Client: The target is the quinol monooxygenase YgiN from Bacteroidales, possibly just one domain of it. The site spans a helical patch and neighbouring strands, and the binder is an antibody Fv.

Target sequence: MIKIAHITVEPSKLEEYKQILKEEIEASLCLEEGVEVLYAVWDKEHTNRFTILEKYKNQDAYDRHFVSPHLQKYFAQTKDMVLHLEIMDAIPLIDGLRMK

Starting design: VH: QVQLQESGPGLVKPSETLSLTCTVSGFDIRIYFLHWVRQAPGKGLEWLGVIMAGGITFYNTPFTSRLTISVDTSKNQFSLKLSSVTAADTAVYYCARFYLGEFDHWGQGTLVTVSS VL: EIVLTQSPDFQSVTPKEKVTITCRASQSYFSYAHWYQQKPDQSPKLLIKHTSTLESGIPSRFSGSGSGTDFTLTINSLEAEDAATYYCQQGSIFRATFGQGTKLEIK

Structure prediction before any mutation:
């Protein structure tokens, strides 16, 4: 199960946001077997625009992730920093989303 | 299958608190974001606020001091409280399910009139 | 803050006409716009999500397009049942904004 997240961050909060997002990603990958990929990048030309490629084992893994304490902490901490968040379902070009 | 239904008093006196409940079924309320939207008679749609799993809320700026949204996951219900109401708060109130940027399911709406 | 401005506010139309409604965002913050139909005494109904994707069960005479700050809803051959108010919307998980609405009436 593949998701793509697009996030736009208030520029004055950008460095604080990066630390919070890093902690959330590390917690999710460490604590949740069903979270397989959280690959976050930001746009070189618009440094406050992030894209996260996300892979979950299945819908149940995604549902558990969404109610996890570390993701809820991320939402609470970033409430006043995130100007835009879009999450899209995605279909991998190569089955299983190969990340060598 | 997916259903949302608003309930509560249709008449509220000025300066009192407007209180509504949305009862939902057919989906897990911890996954979808639950919003309140209102519409004054003859006017457009006005977004009020949202609640997420874990009780995290975000309110439209004009309502920050008066609005409380809460959720009871054991009852599949979420609630709206708007304090210190005036005639300007007379509207049809909707609860709506939000997924990935859009509102895909709406309740039928309930009219609340603020009048002495 | 994003303001969505629709045009026109009101239009009297005849059946089988092509109708175009525009929505302009004050800033290019959101990638997509979404469109809703609201008939009298009914709740809003999602027509088009993600600018151009028709919601399940919506007739193919409805279409959407646009990018940046400019978005369009088109009804290619108007039916009498399409008399309603139409809203554009943009939003994130933390906030949503609606256009002021466009009312279509049948001549």
């Amino acid at each position: 199960m593949i998701k793509i997240a697009h996030i736009t961050v208030e520029p004055s909060k950008l460095e604080e946001y990066k630390q919070i997002l890093k902690e959330e990603i590390e917690a999710s990958l460490c604590l949740e077997e069903g979270v397989e990929v959280l690959y976050a990048v930001w746009d070189k030309e618009h440094t406050n625009r992030f894209t996260i490629l996300e892979k979950y084992k299945n819908q149940d893994a995604y549902d558990r992730h969404f109610v996890s304490p570390h993701l809820q902490k991320y939402f609470a901490q970033t409430k006043d920093m995130v100007l835009h968040l879009e999450i899209m379902d995605a279909i991998p070009l190569i089955d299983g989303l190969r990340m060598k | 299958q997916v259903q949302l239904q608003e309930s509560g008093p249709g008449l509220v006196k000025p300066s009192e608190t407007l209180s509504l409940t949305c009862t939902v079924s057919g989906f897990d309320i911890r996954i979808y974001f639950l919003h309140w939207v209102r519409q004054a008679p003859g006017k457009g749609l006005e977004w009020l606020g949202v609640i997420m799993a874990g009780g995290i809320t975000f309110y439209n700026t004009p309502f920050t001091s008066r609005l409380t949204i809460s959720v009871d996951t054991s009852k599949n219900q979420f609630s709206l409280k708007l304090s210190s109401v005036t005639a300007a708060d007379t509207a049809v109130y909707y609860c709506a399910r939000f997924y990935l940027g859009e509102f895909d399911h709406w309740g039928q709406g309930t009219l609340v009139t603020v009048s002495s | 803050e994003i303001v969505l401005t629709q045009s026109p506010d009101f239009q009297s139309v005849t059946p089988k006409e092509k109708v175009t409604i525009t929505c302009r965002a004050s800033q290019s913050y959101f990638s997509y716009a979404h469109w809703y139909q609201q008939k009298p005494d009914q709740s809003p109904k999602l027509l088009i999500k993600h600018t151009s994707t028709l919601e399940s069960g919506i007739p193919s005479r409805f279409s959407g397009s646009g990018s940046g700050t400019d978005f369009t809803l088109t009804i290619n051959s108007l039916e009498a049942e399409d008399a309603a108010t139409y809203y554009c919307q943009q939003g994130s998980i933390f906030r949503a904004t609606f256009g002021q609405g466009t009312k279509l009436e049948i001549k």

Consultant: Every structure and outcome here is computed, and none is confirmed by experiment. Binder residues carry HC or LC for heavy or light chain, while unprefixed residues belong to the target. Numbering is sequential along each chain rather than following an antibody scheme.

Initially, the first two HC loops cover the largely helical stretch from Asp63 to Lys79, and the LC loops lie mainly along the strand from Leu83 to Met88. Each variant is built on and compared with the incumbent, the best design so far.

Client: Would HC L100D + LC I93V lose grip on the target?

Consultant: No, its predicted grip stays about the same, so the starting design remains the incumbent. In CDR-H3, HC Asp100 keeps the leucine's packing on Ile87 and adds a salt bridge to Lys3 and a hydrogen bond to Tyr62, but sits near the similarly charged Asp89. HC Tyr99 trades its hydrogen bond to Lys3 for one to Gln59 and packs against Tyr62. In CDR-L3, the shorter LC Val93 keeps Leu85 but loses Phe75. Gains and losses may cancel.

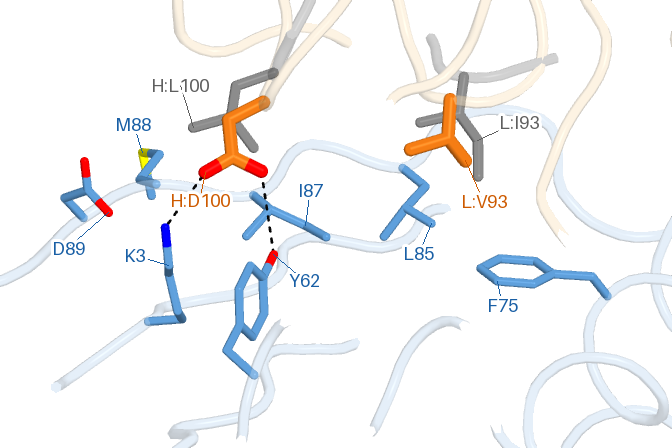
HC L100D + LC I93V near Lys3, Phe75, Leu85 and Asp89, with old side chains gray, new ones orange and target residues blue. Only one of the repeated predictions is pictured each time, with dashes for its possible hydrogen bonds; a bond that most other predictions lack is treated as absent in the text.

Client: How does HC F58Y + LC Y32H affect the bound state?

Consultant: It is predicted to be destabilised. HC Phe58 in CDR-H2 rests against Lys79, and LC Tyr32 in CDR-L1 against Glu86 and Met88. An added hydroxyl or a smaller, more polar ring could disturb that packing, but the variant has no reliable pose to show it.

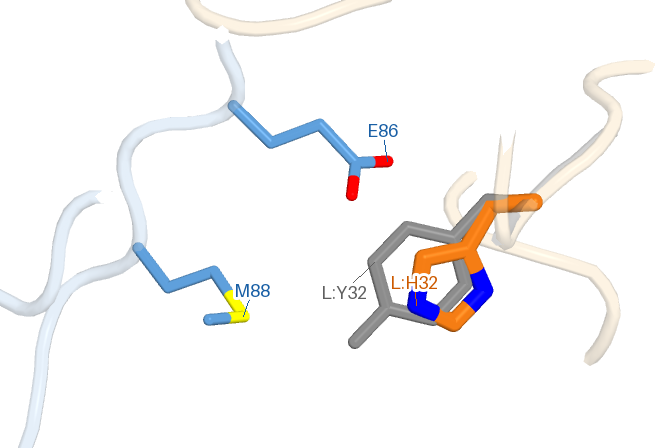
LC Y32H beside Glu86 and Met88, overlaid on the incumbent's pose.

Client: Is HC R30T + HC F58R worse at binding than the incumbent?

Consultant: Yes, it is predicted to be worse. HC Arg30 in CDR-H1 lies against Val67, which threonine may not reach. Arginine at HC 58 would also put a positive charge beside Lys79. Both explanations are inferences, since the variant's placement is uncertain.

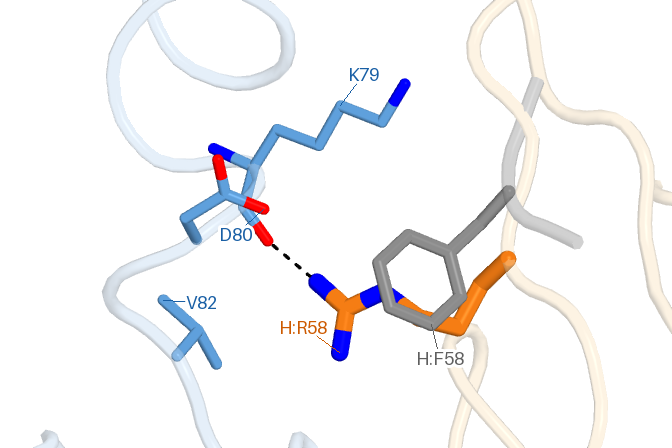
HC F58R with Lys79, Asp80 and Val82.

Client: Is LC Y32L + LC S92V a stronger binder?

Consultant: No, it is expected to be weaker. Leucine removes the ring that meets Glu86 and Met88, while valine adds a branch where the small LC Ser92 of CDR-L3 fits against His84 and Leu85. The new contacts are unresolved, though lost packing or crowding is plausible.

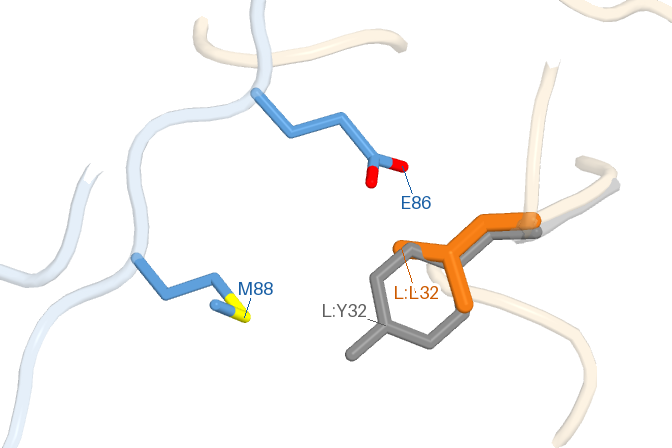
LC Y32L superimposed on the incumbent's pose, with Glu86 and Met88.

Client: Would HC L100M + LC G91T loosen the antibody's hold?

Consultant: Yes, the modelled hold loosens. HC Leu100 packs against Ile87, and LC Gly91 only grazes His84. Methionine is more flexible than leucine, and threonine needs more room and allows fewer backbone shapes than glycine. Without a dependable pose, the cause stays open.

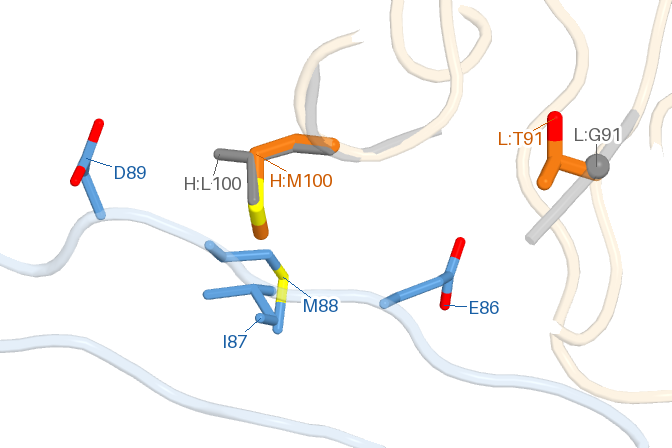
HC L100M + LC G91T placed on the incumbent's pose, along Glu86 to Asp89.

Client: What does HC Y99L + LC S31G do to the complex?

Consultant: It destabilises the predicted complex. HC Tyr99 hydrogen-bonds to Lys3, and LC Ser31 in CDR-L1 to Glu86. The new arrangement is unclear, but neither replacement has a hydroxyl, so losing either bond could account for the result.

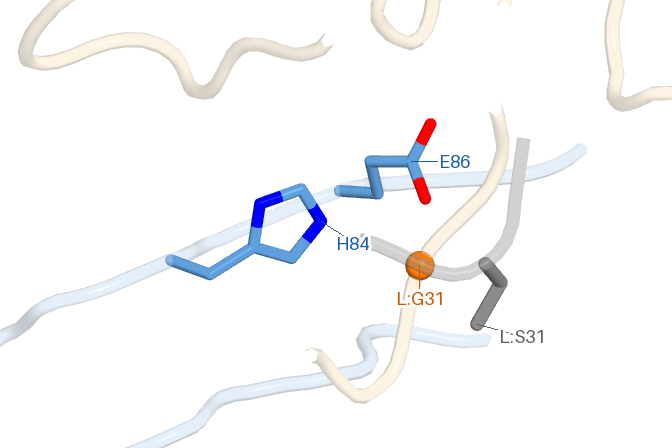
LC S31G with His84 and Glu86.

Client: Does LC Y29L + LC S92I bind less well than the incumbent?

Consultant: Yes, by prediction it does. LC Tyr29 in CDR-L1 loses the ring that leans on Leu83, and LC 92 again gains bulk beside His84 and Leu85. No clear pose emerges. Crowding would fit both valine and isoleucine there, although neither appears alone.

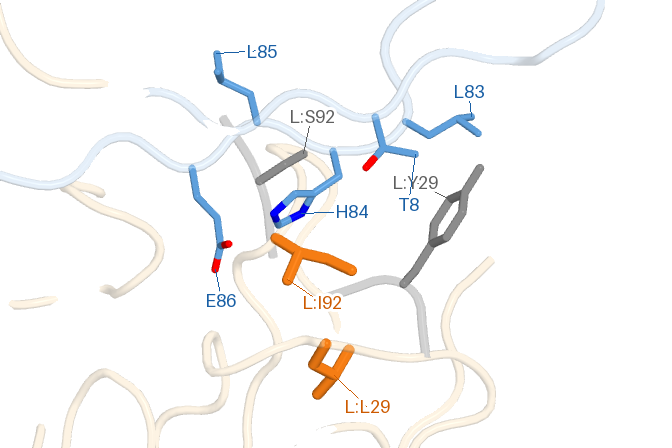
LC Y29L + LC S92I overlaid on the incumbent's pose, near Leu83, His84 and Leu85.

Client: Does HC I31W + HC I56V bind more tightly?

Consultant: No, its computed binding is weaker. HC Ile31 in CDR-H1 touches Asp63, while HC Ile56 in CDR-H2 nestles among Gln72, Phe75 and Ala76. Tryptophan may be too large for the first spot, or valine too short for the second, but the geometry is too uncertain to say.

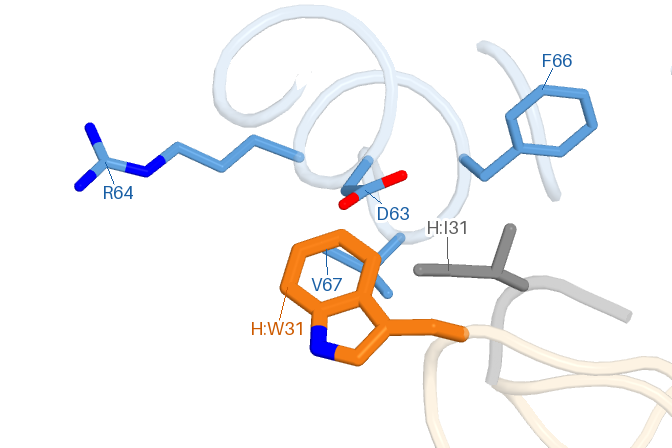
HC I31W with Asp63, Arg64, Phe66 and Val67.

Client: If HC I56Y + LC I93L were made, would its grip slip?

Consultant: Yes, its grip is expected to slacken. Both original isoleucines contact Phe75, and LC Ile93 also meets Leu85. A large ring or a shifted branch could spoil that hydrophobic fit, though the replacements cannot be placed with confidence.

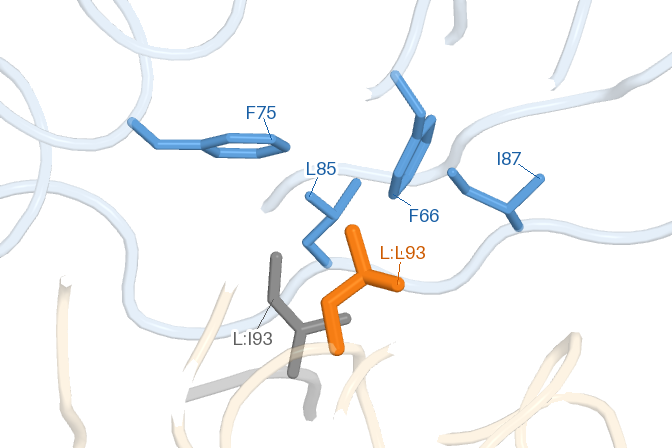
LC I93L among Phe66, Phe75, Leu85 and Ile87.

Client: How would you characterise the bound state with LC Y29S + LC S31R?

Consultant: It is modelled as less stable, with no settled pose. Serine offers Leu83 much less surface than tyrosine does. Arginine might seem a natural partner for Glu86, but it may be too long to replace the short hydrogen bond from LC Ser31.

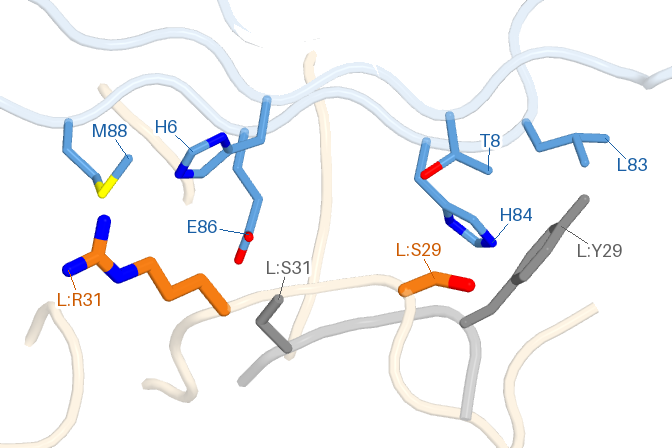
LC Y29S + LC S31R with Leu83, His84 and Glu86.

Client: Is HC L100Y + LC Y32R a poorer binder than the incumbent?

Consultant: Yes, it is predicted to be poorer. A bulky ring replaces the leucine against Ile87, and a flexible, charged chain replaces the ring against Glu86 and Met88. Either could disrupt packing along the strand, but the new contacts are unknown.

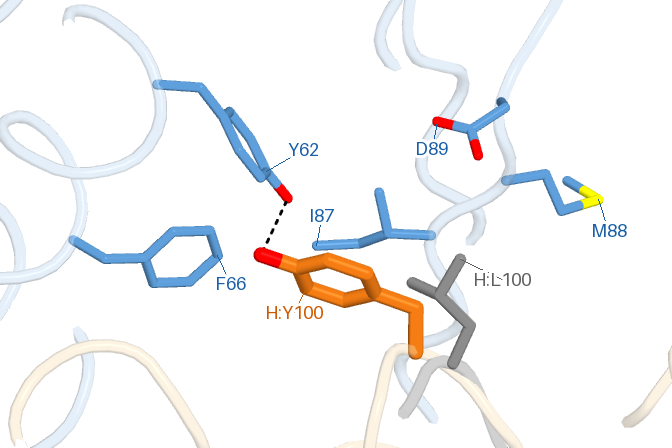
HC L100Y near Tyr62, Phe66, Ile87 and Asp89.

Client: Does HC F58K + LC I93V strengthen binding?

Consultant: No, predicted binding weakens, and the pose is doubtful. Lysine at HC 58 could repel Lys79, and valine at LC 93 may again lose Phe75. Tyrosine, arginine and lysine at HC 58 all appear in losing pairs, which suggests a preference for phenylalanine without isolating it.

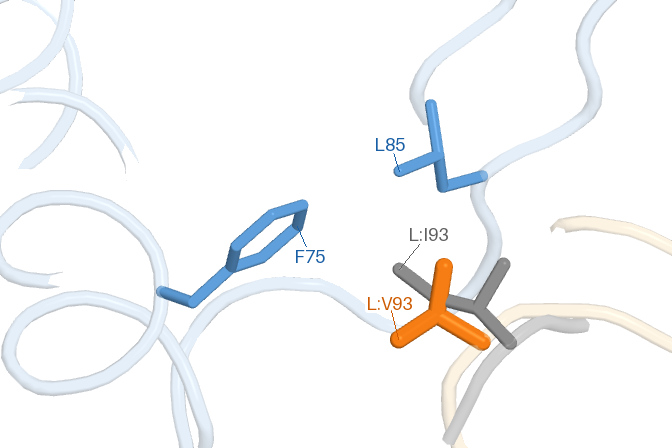
LC I93V with Phe75 and Leu85.

Client: Would HC L100I + LC F30Y cost the antibody some grip?

Consultant: Yes, its computed grip loosens. Isoleucine moves the branch of the side chain facing Ile87, and tyrosine adds a hydroxyl to the CDR-L1 ring against His84. Both mutations are conservative, and with no trustworthy pose, the contacts do not explain the loss.

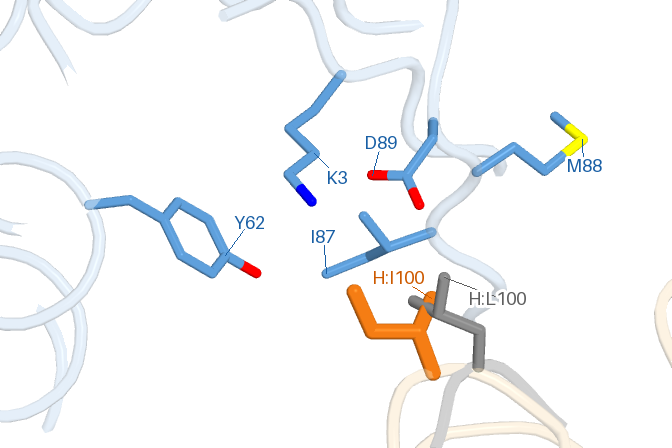
HC L100I near Lys3, Tyr62, Ile87 and Asp89.

Client: What is the impact of HC R30G + LC S92E on the bound state?

Consultant: The prediction is a destabilised, poorly defined complex. Glycine removes the side chain lying against Val67. Glutamate brings length and charge to the spot beside His84 and Leu85, close to the acidic Glu86. That is again consistent with LC 92 needing to stay small.

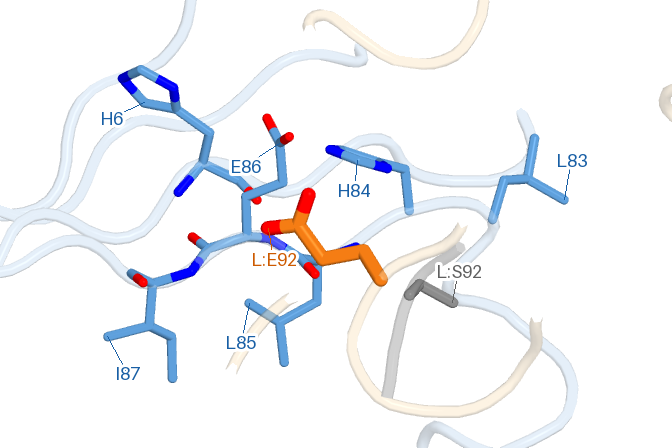
LC S92E set onto the incumbent's pose, beside His84, Leu85 and Glu86.

Client: Is HC L100N + HC G101N worse at binding than the incumbent?

Consultant: No, it is predicted to be far better, and it becomes the incumbent. HC Asn100 exchanges the leucine's packing on Ile87 for a hydrogen bond to Asp89. Where HC Gly101 has no steady contact, HC Asn101 packs against Glu86 and hydrogen-bonds to the backbone of Ile87. LC Tyr29 also gains a backbone hydrogen bond with His84.

Neutral amides probably suit this acidic strand because they donate hydrogen bonds without the repulsion that aspartate at HC 100 risks. The mutations arrive together, so neither can take the credit alone.

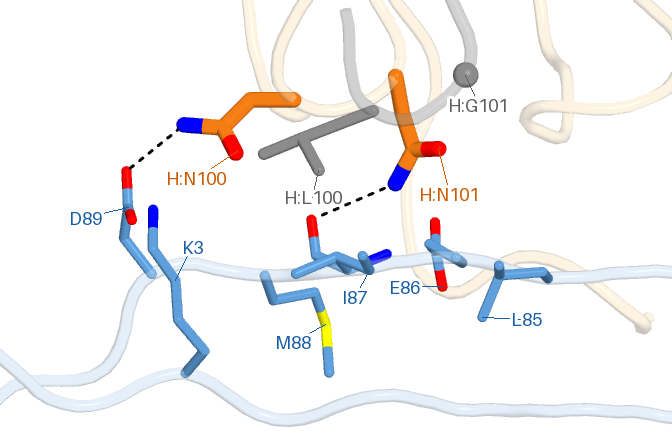
HC L100N + HC G101N with Glu86, Ile87 and Asp89.

Client: Does adding HC I31L + HC Y32H give a stronger binder?

Consultant: Yes, it is predicted to be stronger, and both mutations carry forward. In CDR-H1, HC Leu31 keeps the contact with Asp63, while HC His32 just brushes Phe66, where the tyrosine has no consistent contact. Elsewhere, HC Met52 gains packing on Phe66 and LC Ile93 on Ile87, though LC Tyr29 loses its backbone bond to His84 and LC Phe30 its contact with Glu86. The benefit may be indirect, through a resettling of the loops over hydrophobic residues.

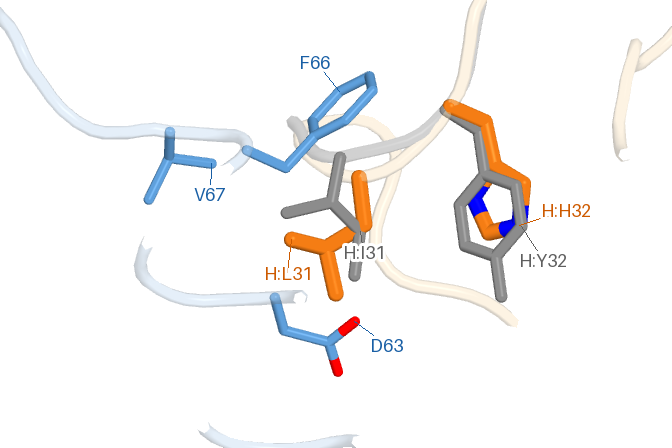
HC I31L + HC Y32H with Asp63, Phe66 and Val67.

Client: Would HC G54S + LC S31D lose grip on the target?

Consultant: Yes, its predicted grip loosens greatly, so the incumbent stays. In CDR-H2, HC Ser54 packs against and hydrogen-bonds to Gln72, which the glycine only skims, but HC Ile56 loses its contact there. LC Ser31 bonds to Glu86 through both backbone and side-chain interactions, whereas LC Asp31 makes no lasting target contact, plausibly because the acids repel. LC Phe30 regains Glu86, apparently without compensating.

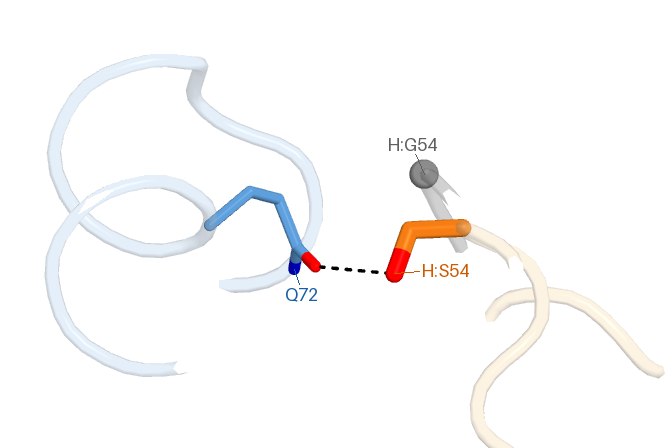
HC G54S beside Gln72.

Client: Is HC A53G + LC S31N a tighter binder?

Consultant: No, it is predicted to be far weaker and is not kept. Glycine at HC 53 gives up the alanine's faint contact with Gln72. Once more, HC Ile56 loses Gln72 and LC Phe30 picks up Glu86. LC Asn31 loses the bonds to Glu86 despite being neutral, so charge alone seems insufficient as an explanation. Serine's compact hydroxyl may be what fits, although the CDR-H2 mutations could contribute in both variants.

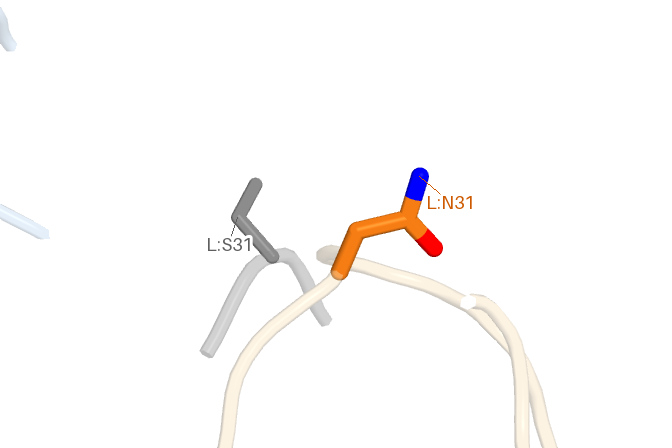
LC S31N, with the incumbent overlaid on the variant's pose and no target residue near enough to draw.

Client: Which design is best overall?

Consultant: It carries HC I31L + HC Y32H + HC L100N + HC G101N, with the LC unchanged. Its predicted binding is far better than that of the starting design, and confidence in the modelled interface is moderate.

Final design: VH: QVQLQESGPGLVKPSETLSLTCTVSGFDIRLHFLHWVRQAPGKGLEWLGVIMAGGITFYNTPFTSRLTISVDTSKNQFSLKLSSVTAADTAVYYCARFYNNEFDHWGQGTLVTVSS VL: EIVLTQSPDFQSVTPKEKVTITCRASQSYFSYAHWYQQKPDQSPKLLIKHTSTLESGIPSRFSGSGSGTDFTLTINSLEAEDAATYYCQQGSIFRATFGQGTKLEIK

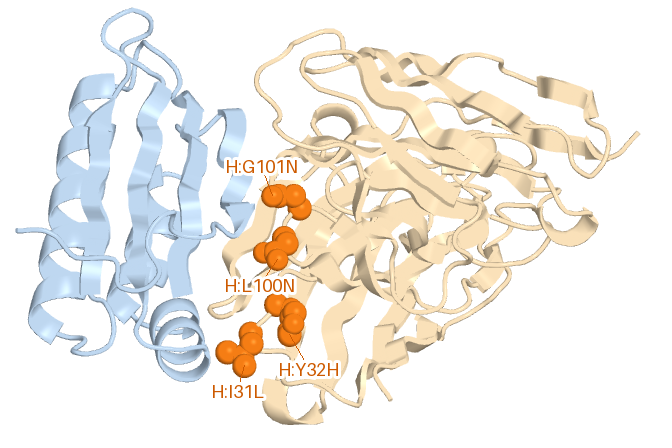
The whole final complex, with the target pale blue, the binder pale orange and side chains that differ from the start as orange spheres.

Client: What does this target want from a binder?

Consultant: Along the acidic strand, the predictions favor compact, neutral hydrogen-bonding groups: asparagines at HC 100 and HC 101 for Asp89 and the Ile87 backbone, and serine at LC 31 for Glu86. Aromatic rings flank them, with LC Tyr29 and LC Phe30 on His84 and LC Tyr32 on Met88. The small LC Ser92 sits against the strand, while LC Ile93 pairs backbone to backbone with Leu85 and packs against Leu85 and Ile87.

Over the helices, they favor hydrophobic cover: HC Phe33 and HC Met52 on Phe66, and HC Met52, HC Ile56 and LC Phe94 around Phe75. HC Phe58 and a backbone hydrogen bond involving HC Thr57 hold Lys79. HC Leu31 and HC His32 are favored as a pair.

The predictions argue against replacing LC Ser31, enlarging LC Ser92, removing the CDR-L1 rings, resizing HC Ile56 or placing positive charge beside Lys79. Because every variant pairs its mutations, each of these single-position preferences remains an inference.